# Design review: a minibinder for a bacterial putative intracellular protease/amidase

The target was a putative intracellular protease/amidase from bacteria.

Target sequence: MKVFLVVLNTLADWEIGYITAELHSKRMFADPAADFALVKVGLSDQEIVTMGGMRIKPDIALDALRMGPDDLLLMPGGETWQRPETAPMARYAREQLDQGKRVAAICGATAALAGAGALDERPHTSNAREFLAMSCPAYAGGPHYREQAAVRDGNLITASGLAPLEFAYEVFKLLNVFRPATLEAWFKLYQTREPKYFHALMASME

Starting binder: GPFARLVLLVFKGLKTEEAFQEYVQAQKENFIEQLEKERGRGMSEEEIEEAVEAFDELAEEVFELWLEEMAEEARR

This is the structural model for those sequences.
């Protein structure tokens, strides 16, 4: 199983912090020996700079990206999704969705999916209704827009950039890499900061 | 608010305030048309009015950023 993290200039660091840390470390995995890799994918092999100023060299470029049936394409937000050079990444994501592959997009990446026509006929969310409407002249998905922090429709996860925790919850649930009790305790702990959920989390790992 | 800069590049090729306002008006008309399909299916009149106000607020924020970009380009 691989998670392909799209890395583009202005990547919104906070949107992927839970996901990248828990997946790379495997610290909460039901099976710590699971065959899993986090792979960074860029438009090219050139280093990118995140919104937070961190430098990331992609592991592969888009033209080498080949998703298998158990893989996930993870699309963080950023300012560059509106640039023409990112359109091929959005089209690739749409093609993968059409093949039944798993895609998770947050914030500005949801506008990229909307621009690729991926959201017109299936449940989704974004930063706001008006954000998608203004970002994408051809967007026709209004009837399927949901006023939720994160939305899962089968192989597709979409989320507001204000909701990194809810986005991470849906991604971990879709990947099924945590025990159900571990995931629920993990989510409640980060959502509430109540000590009882730390104890529940520790107990779930026994 | 926090989303205006994420939209700004959609407007990058527009070179006059008139072109900006025409584009925004077309987007707004399409947005309102979609909202009207939701009327009576769970969206109230008040919810539609709020969504249109949110669109206008975002458009005003984007316009301010766009004016800054046009001024910066003119200085070069």
């Amino acid at each position: 199983m691989k998670v392909f993290l799209v890395v583009l200039n202005t990547l919104a660091d906070w949107e992927i912090g839970y996901i990248t840390a828990e997946l790379h470390s495997k610290r909460m995995f039901a099976d710590p020996a699971a065959d899993f890799a986090l792979v960074k994918v860029g438009l090219s092999d050139q280093e990118i700079v995140t919104m937070g100023g961190m430098r990331i060299k992609p592991d592969i470029a888009l033209d080498a990206l080949r998703m298998g049936p158990d893989d996930l394409l993870l699309m963080p937000g950023g300012e560059t999704w509106q640039r023409p050079e990112t359109a091929p990444m959005a089209r690739y994501a749409r093609e993968q969705l059409d093949q039944g592959k798993r895609v998770a997009a947050i914030c500005g990446a949801t506008a990229a999916l909307a621009g690729a026509g991926a959201l017109d006929e299936r449940p989704h969310t974004s930063n706001a209704r008006e954000f998608l409407a203004m970002s994408c002249p051809a967007y026709a998905g209004g009837p399927h827009y949901r006023e939720q922090a994160a939305v899962r429709d089968g192989n597709l996860i979409t989320a507001s950039g204000l909701a990194p925790l809810e986005f991470a919850y849906e991604v971990f649930k879709l990947l099924n890499v945590f025990r159900p009790a571990t995931l629920e305790a993990w989510f409640k702990l980060y959502q509430t900061r109540e000590p009882k959920y730390f104890h529940a989390l520790m107990a779930s790992m026994e | 608010g926090p989303f205006a800069r994420l939209v700004l590049l959609v407007f990058k090729g527009l070179k006059t305030e008139e072109a900006f306002q025409e584009y925004v008006q077309a987007q707004k008309e399409n947005f309102i048309e979609q909202l009207e399909k939701e009327r009576g299916r769970g969206m109230s009149e008040e919810e539609i009015e709020e969504a249109v106000e949110a669109f206008d607020e975002l458009a005003e924020e984007v316009f301010e950023l766009w004016l800054e970009e046009m001024a910066e380009e003119a200085r070069r």

All structures and binding effects described here were computed, not measured.

## The binder helices facing target Glu130 and Met134

The Arg5Asn, Leu58Lys mutant was built from the starting binder, the first incumbent, and was predicted to bind far more weakly. Arg5 in binder helix 1 had rested against target Glu79, and Leu58 in helix 3 against target Glu130 and Met134. The mutant could not be placed reliably, so its contacts were unknown.

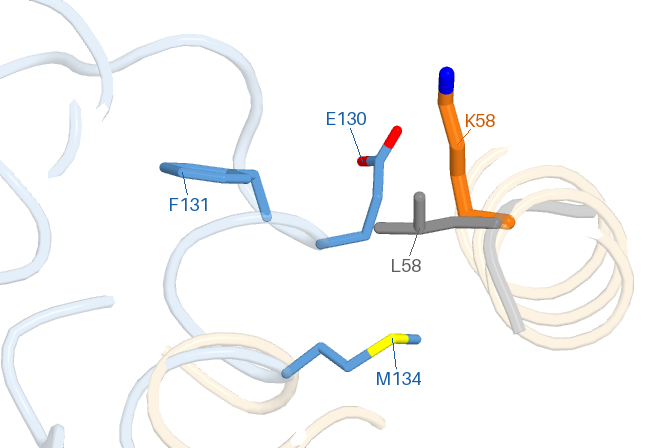
Leu58Lys overlaid on the incumbent's pose near target Glu130, Phe131 and Met134, with the old side chain gray, the new one orange and target residues blue. Here and below, any dashes link polar atoms that lie close in one sampled model; the text counts only contacts that most of the models share.

The Lys12Arg, Tyr23Gln mutant looked like a wash in the prediction, so the incumbent stayed. Gln23 lost the tyrosine's contact with target Pro137, and loop residue Arg12 sat near the similarly charged target Arg83. A new hydrogen bond from binder Gln27 to the backbone of target Met134 may have compensated.

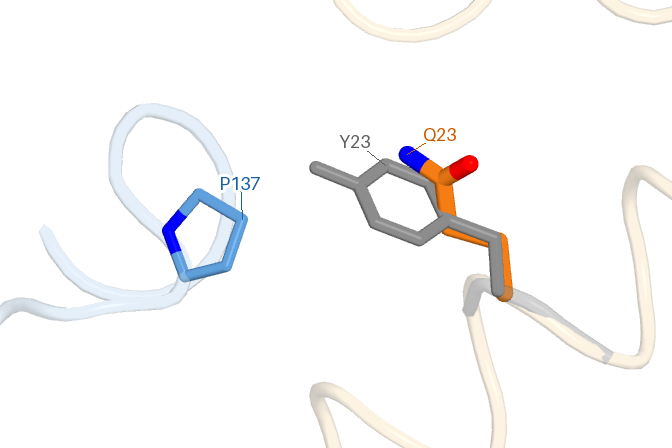
Tyr23Gln beside target Pro137.

Swapping in Phe3Lys and Met43Asp weakened predicted binding. Lys3 kept target Asn127 and formed a salt bridge with target Glu130, but lost the ring's contacts with target Phe131 and Leu162. Asp43 let go of target Arg129. The new charge pair apparently could not repay the lost packing.

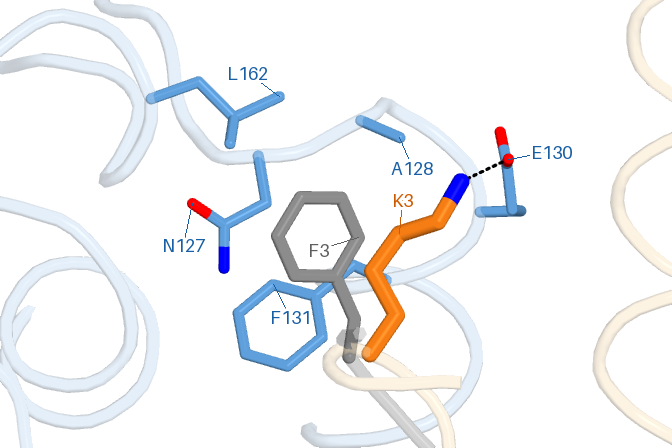
Phe3Lys among target Asn127, Glu130, Phe131 and Leu162.

The Gln34Val, Leu58Ala mutant, made from the same incumbent, was computed to be much the weaker binder. Its position on the target was uncertain. Gln34 in binder helix 2 had hydrogen-bonded to the backbone of target Tyr139 and Gly142, which a valine side chain cannot do, and alanine probably covered less of target Met134 than leucine had.

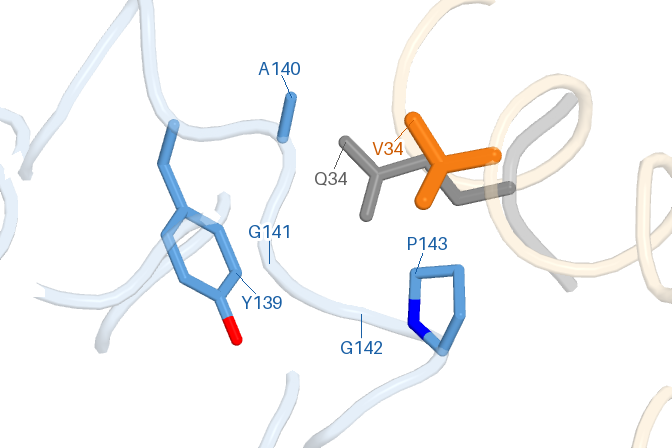
Gln34Val beside the target stretch from Tyr139 to Pro143.

The Phe11Trp, Phe55Leu mutant looked like a large step backward in predicted binding. Both phenylalanines had touched target Met134, with Phe55 also meeting target Glu130 and Ala133. No dependable complex emerged, but enlarging one ring and removing the other may have spoiled the fit around the methionine.

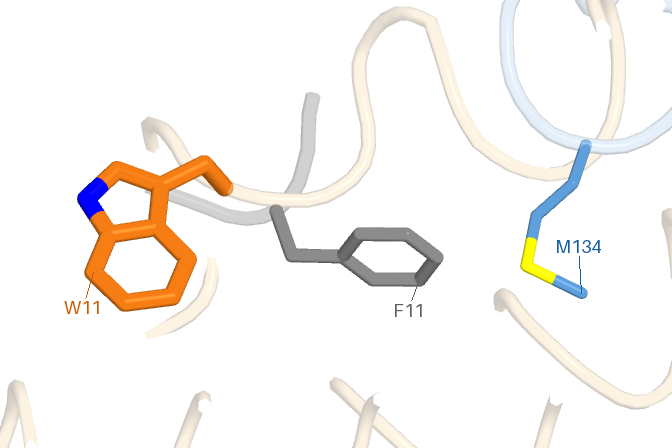
Phe11Trp overlaid on the incumbent's pose beside target Met134.

Phe3Thr with Val62Leu sharply weakened modelled binding. Binder Val62 had only grazed target Met134, whereas Phe3 had lain against target Asn127, Phe131 and Leu162. Loss of the ring was a plausible cause, though the mutant gave no trustworthy arrangement to check.

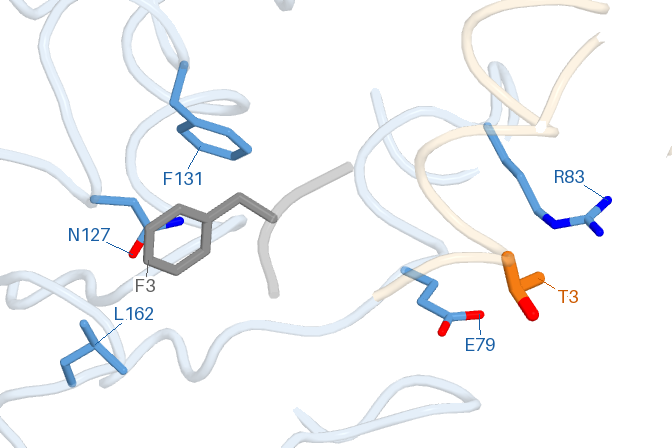
Phe3Thr overlaid on the incumbent's pose near target Asn127, Phe131 and Leu162.

The Arg5Gln, Leu58Lys mutant, again built from the starting binder, was predicted to be far weaker. It too lacked a reliable placement. Putting a charge where leucine had covered target Met134 was probably costly, but both Leu58Lys mutants also removed the arginine beside target Glu79, so the effects could not be separated.

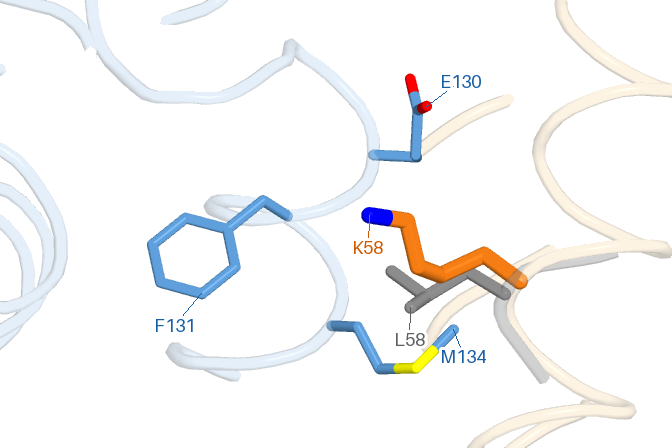
Leu58Lys overlaid on the incumbent's pose near target Glu130, Phe131 and Met134.

## Binder helix 1 beside target Gln82 and Ser135

The Leu9Gln, Val10Ala mutant looked like a large improvement in predicted binding and became the incumbent. Gln9 kept target Gln82 and traded target Arg83 for Glu79, while Ala10 kept target Ser135 but left Gln82. Elsewhere, binder Gln27 and Asn30 gained hydrogen bonds to the backbone of target Ala133 and Tyr139, respectively, and binder Ala59 reached target Met134. An amide facing polar residues, together with a smaller neighbour, may have let the helices settle closer.

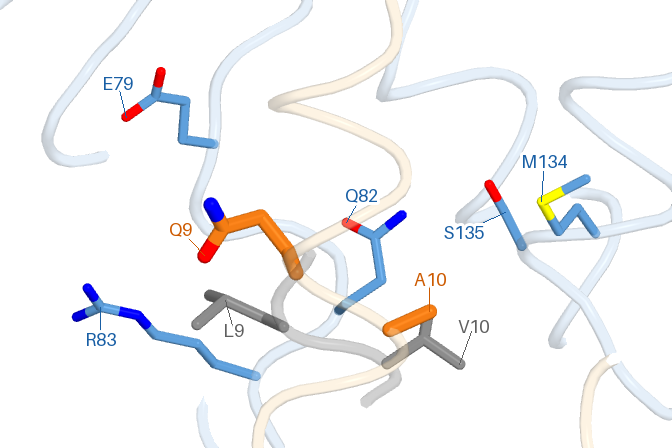
Leu9Gln and Val10Ala near target Glu79, Gln82, Arg83 and Ser135.

Adding Ala10Thr and Phe11Asn weakened computed binding. Thr10 made a hydrogen bond to target Gln82 in place of alanine's contact with target Ser135, while Asn11 lost touch with target Met134. The missing hydrophobic cover, or renewed branching at position 10, may have outweighed that bond.

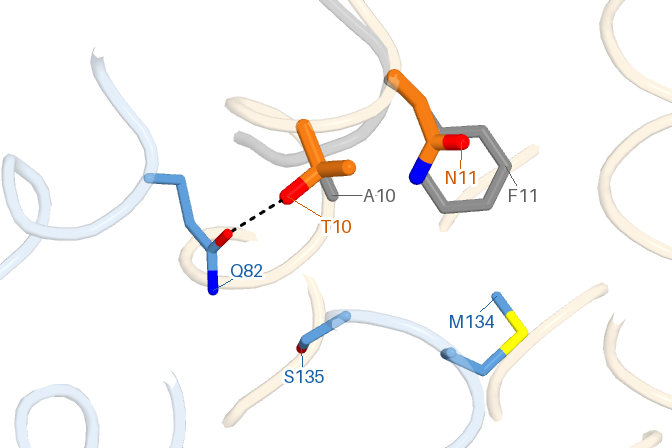
Ala10Thr and Phe11Asn near target Gln82, Met134 and Ser135.

## The target surface from Arg129 to Pro143

The Met43Lys, Ala54Arg mutant was built from the incumbent and, as the stronger predicted binder, replaced it. Arg54 added a salt bridge to target Glu130, which alanine had merely touched. Lys43 brought a like charge near target Arg129, yet binder Glu38 gained a salt bridge to that arginine. The new pairings plausibly outweighed any repulsion.

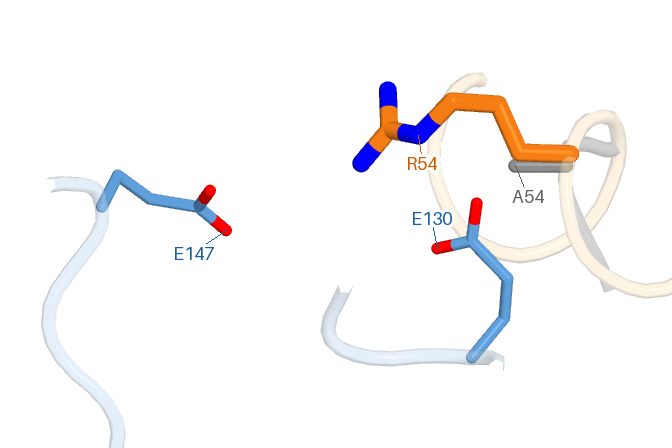
Ala54Arg with target Glu130 and Glu147.

The Gln34Trp, Phe55Asn mutant looked like a major setback in the prediction. Trp34 lay against target Tyr139 and Gly142 without glutamine's backbone hydrogen bonds, and Asn55 kept target Glu130 but lost Ala133 and Met134. Binder Gln27 also lost its bond to target Ala133, and binder Glu38 its contact with target Pro143. Both polar anchoring and hydrophobic cover seemed to suffer.

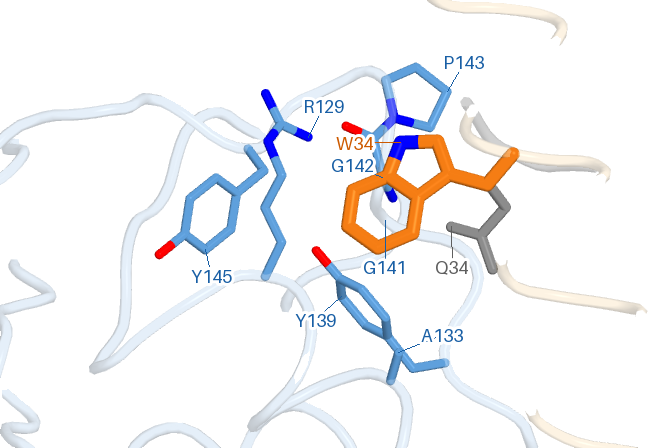
Gln34Trp near target Tyr139, Gly142 and Pro143.

Lys12Arg with Gln27Arg left predicted binding about as it was, and the incumbent stayed. Arg27 gave up the hydrogen bond to target Ala133 but kept target Pro137 and reached Met134, perhaps an even trade. Arg12 again approached target Arg83.

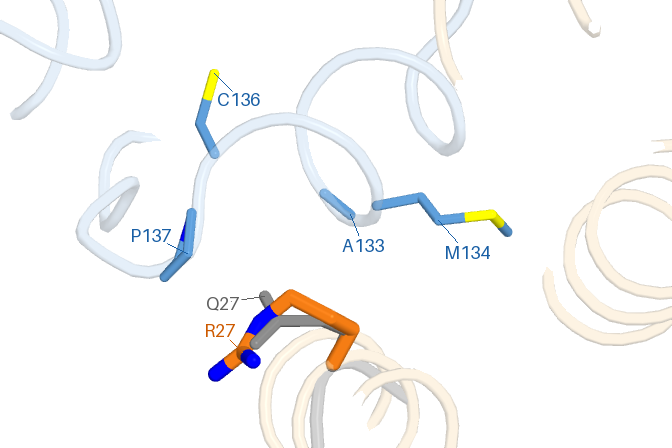
Gln27Arg near target Ala133, Met134 and Pro137.

The Leu6Val, Phe11Tyr mutant, made from the incumbent, was the weaker binder by computation. Val6 still met target Glu79 and Phe131, and Tyr11 added a hydrogen bond to the backbone of target Met134. However, binder Tyr23 lost its own bond to that backbone and its contact with target Pro137, and binder Gln27 lost its bond to target Ala133. The new hydroxyl may have competed with helix 2, though the shorter valine could also have mattered.

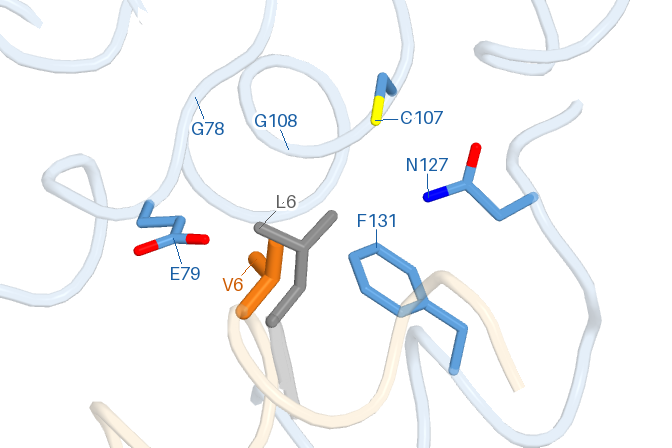
Leu6Val near target Glu79, Asn127 and Phe131.

The Gln27Arg, Arg54Ala mutant looked like a step backward in modelled binding. Ala54 lost the salt bridge to target Glu130. Arg27 bonded to the backbone of target Met134 instead of Ala133, while binder Tyr23 lost its hold on target Met134 and Pro137. Since Gln27Arg had been tolerated alongside Lys12Arg, the missing salt bridge was the likelier cause.

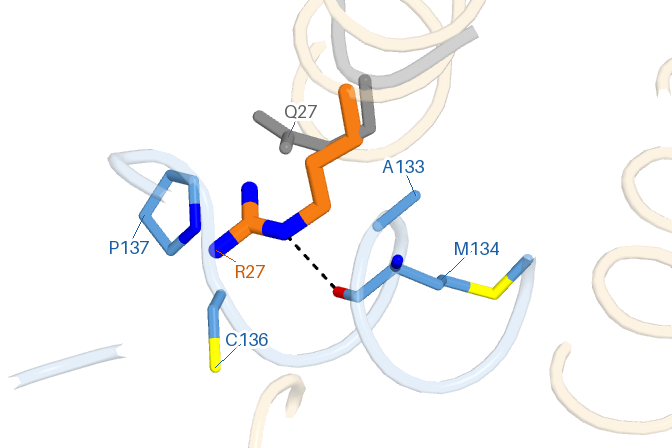
Gln27Arg beside target Ala133, Met134, Cys136 and Pro137.

## The interface rim and the residues around target Met134

Lys12Arg with Ala51Leu strengthened predicted binding, and both swaps passed into the incumbent. Leu51 brushed target Arg129 and Glu147, where alanine had made no lasting contact, and binder Arg54 gained a salt bridge to Glu147. Binder Gln27 lost its bond to target Ala133. Arg12 sat near target Arg83, as it had in the neutral mutants, so Leu51 may have helped by positioning Arg54, although it was never tried alone.

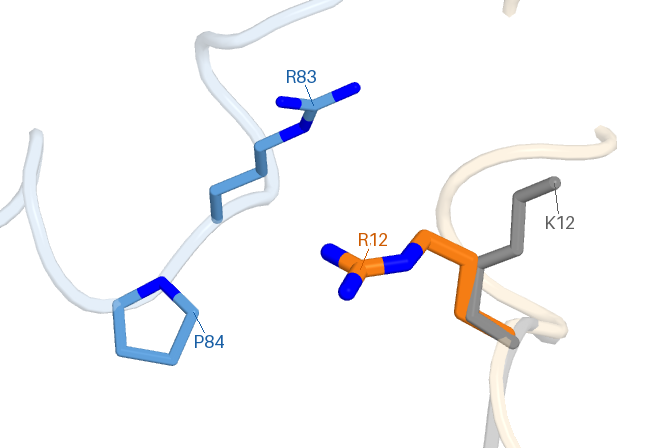
Lys12Arg beside target Arg83 and Pro84.

The Phe3Asn, Lys43Gln mutant was built from this new incumbent and was predicted to bind more weakly. Asn3 hydrogen-bonded to target Asn127 but lost target Leu162, and binder Tyr23 lost its bond to target Met134. Gln43 removed the like charge beside target Arg129, but any relief was apparently too small.

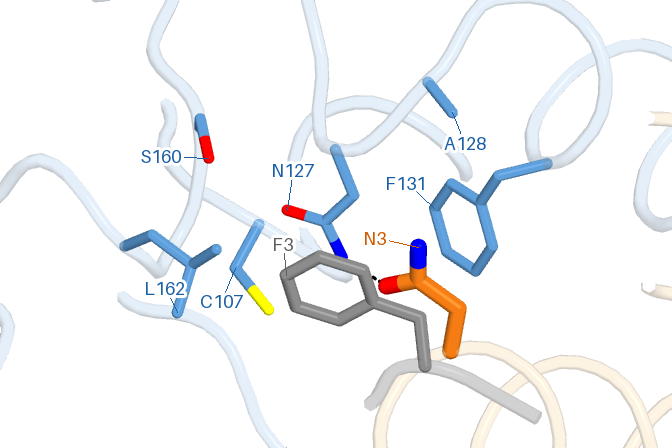
Phe3Asn among target Asn127, Phe131 and Leu162.

The Gln34Asn, Glu38Gln mutant looked like a loss in computed binding. Asn34, one methylene shorter, no longer reached the backbone of target Tyr139 and Gly142. Neutral Gln38 gave up the salt bridge to target Arg129, and binder Arg54 lost its bridge to target Glu147. Reach, charge or both seemed to matter even in these conservative swaps.

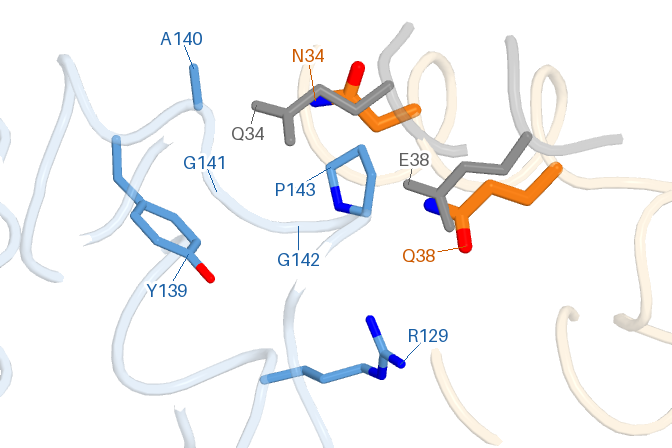
Gln34Asn and Glu38Gln near target Arg129, Tyr139, Gly142 and Pro143.

Phe55Tyr with Ala59Trp greatly weakened predicted binding. Both original side chains had touched target Met134. An added hydroxyl and a bulky indole may have crowded that spot, but the mutant's placement was too uncertain to tell.

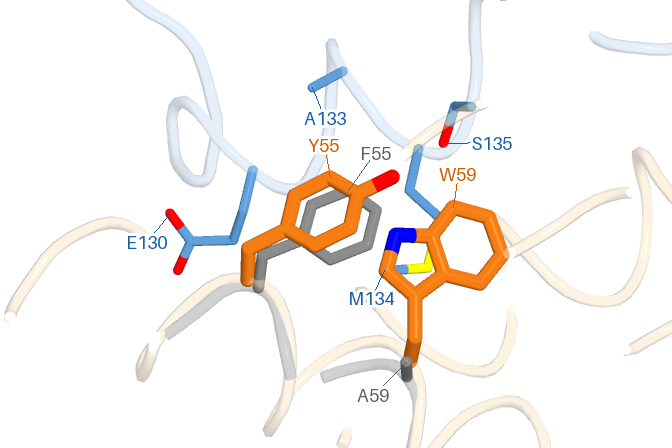
Phe55Tyr and Ala59Trp overlaid on the incumbent's pose near target Glu130, Ala133, Met134 and Ser135.

## The whole interface

The best design carried Leu9Gln, Val10Ala, Lys12Arg, Met43Lys, Ala51Leu and Ala54Arg. It was predicted to bind far better than the starting binder, through a confidently modelled interface.

Final binder: GPFARLVLQAFRGLKTEEAFQEYVQAQKENFIEQLEKERGRGKSEEEIEELVERFDELAEEVFELWLEEMAEEARR

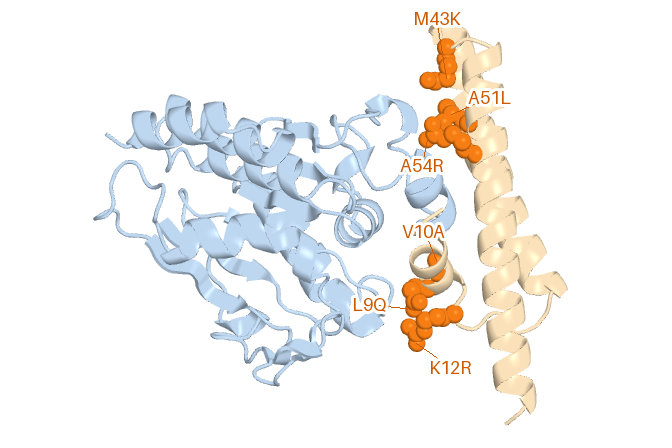
The final complex, with the target pale blue, the binder pale orange and side chains that differ from the start as orange spheres.

The predictions favored hydrophobic cover for target Met134 from binder Val7, Phe11, Phe55, Leu58 and a small Ala59, plus the Phe3 ring against target Asn127 and Leu162. Around that core they favored a polar Gln9 with a small Ala10, and a glutamine at position 34 to reach the backbone of target Tyr139 and Gly142. The preferred charges were complementary: binder Glu38 facing target Arg129, and binder Arg54, with Leu51 nearby, facing target Glu130 and Glu147. Binder positions 23 and 27 appeared more tolerant.

Because swaps came in pairs, these single-position preferences remained inferences. The predictions argued against making the core polar, enlarging the binder side chains at positions 11, 55 and 59, or replacing Gln34, and against trading the phenylalanine at position 3 or 11 for a new hydrogen bond or salt bridge.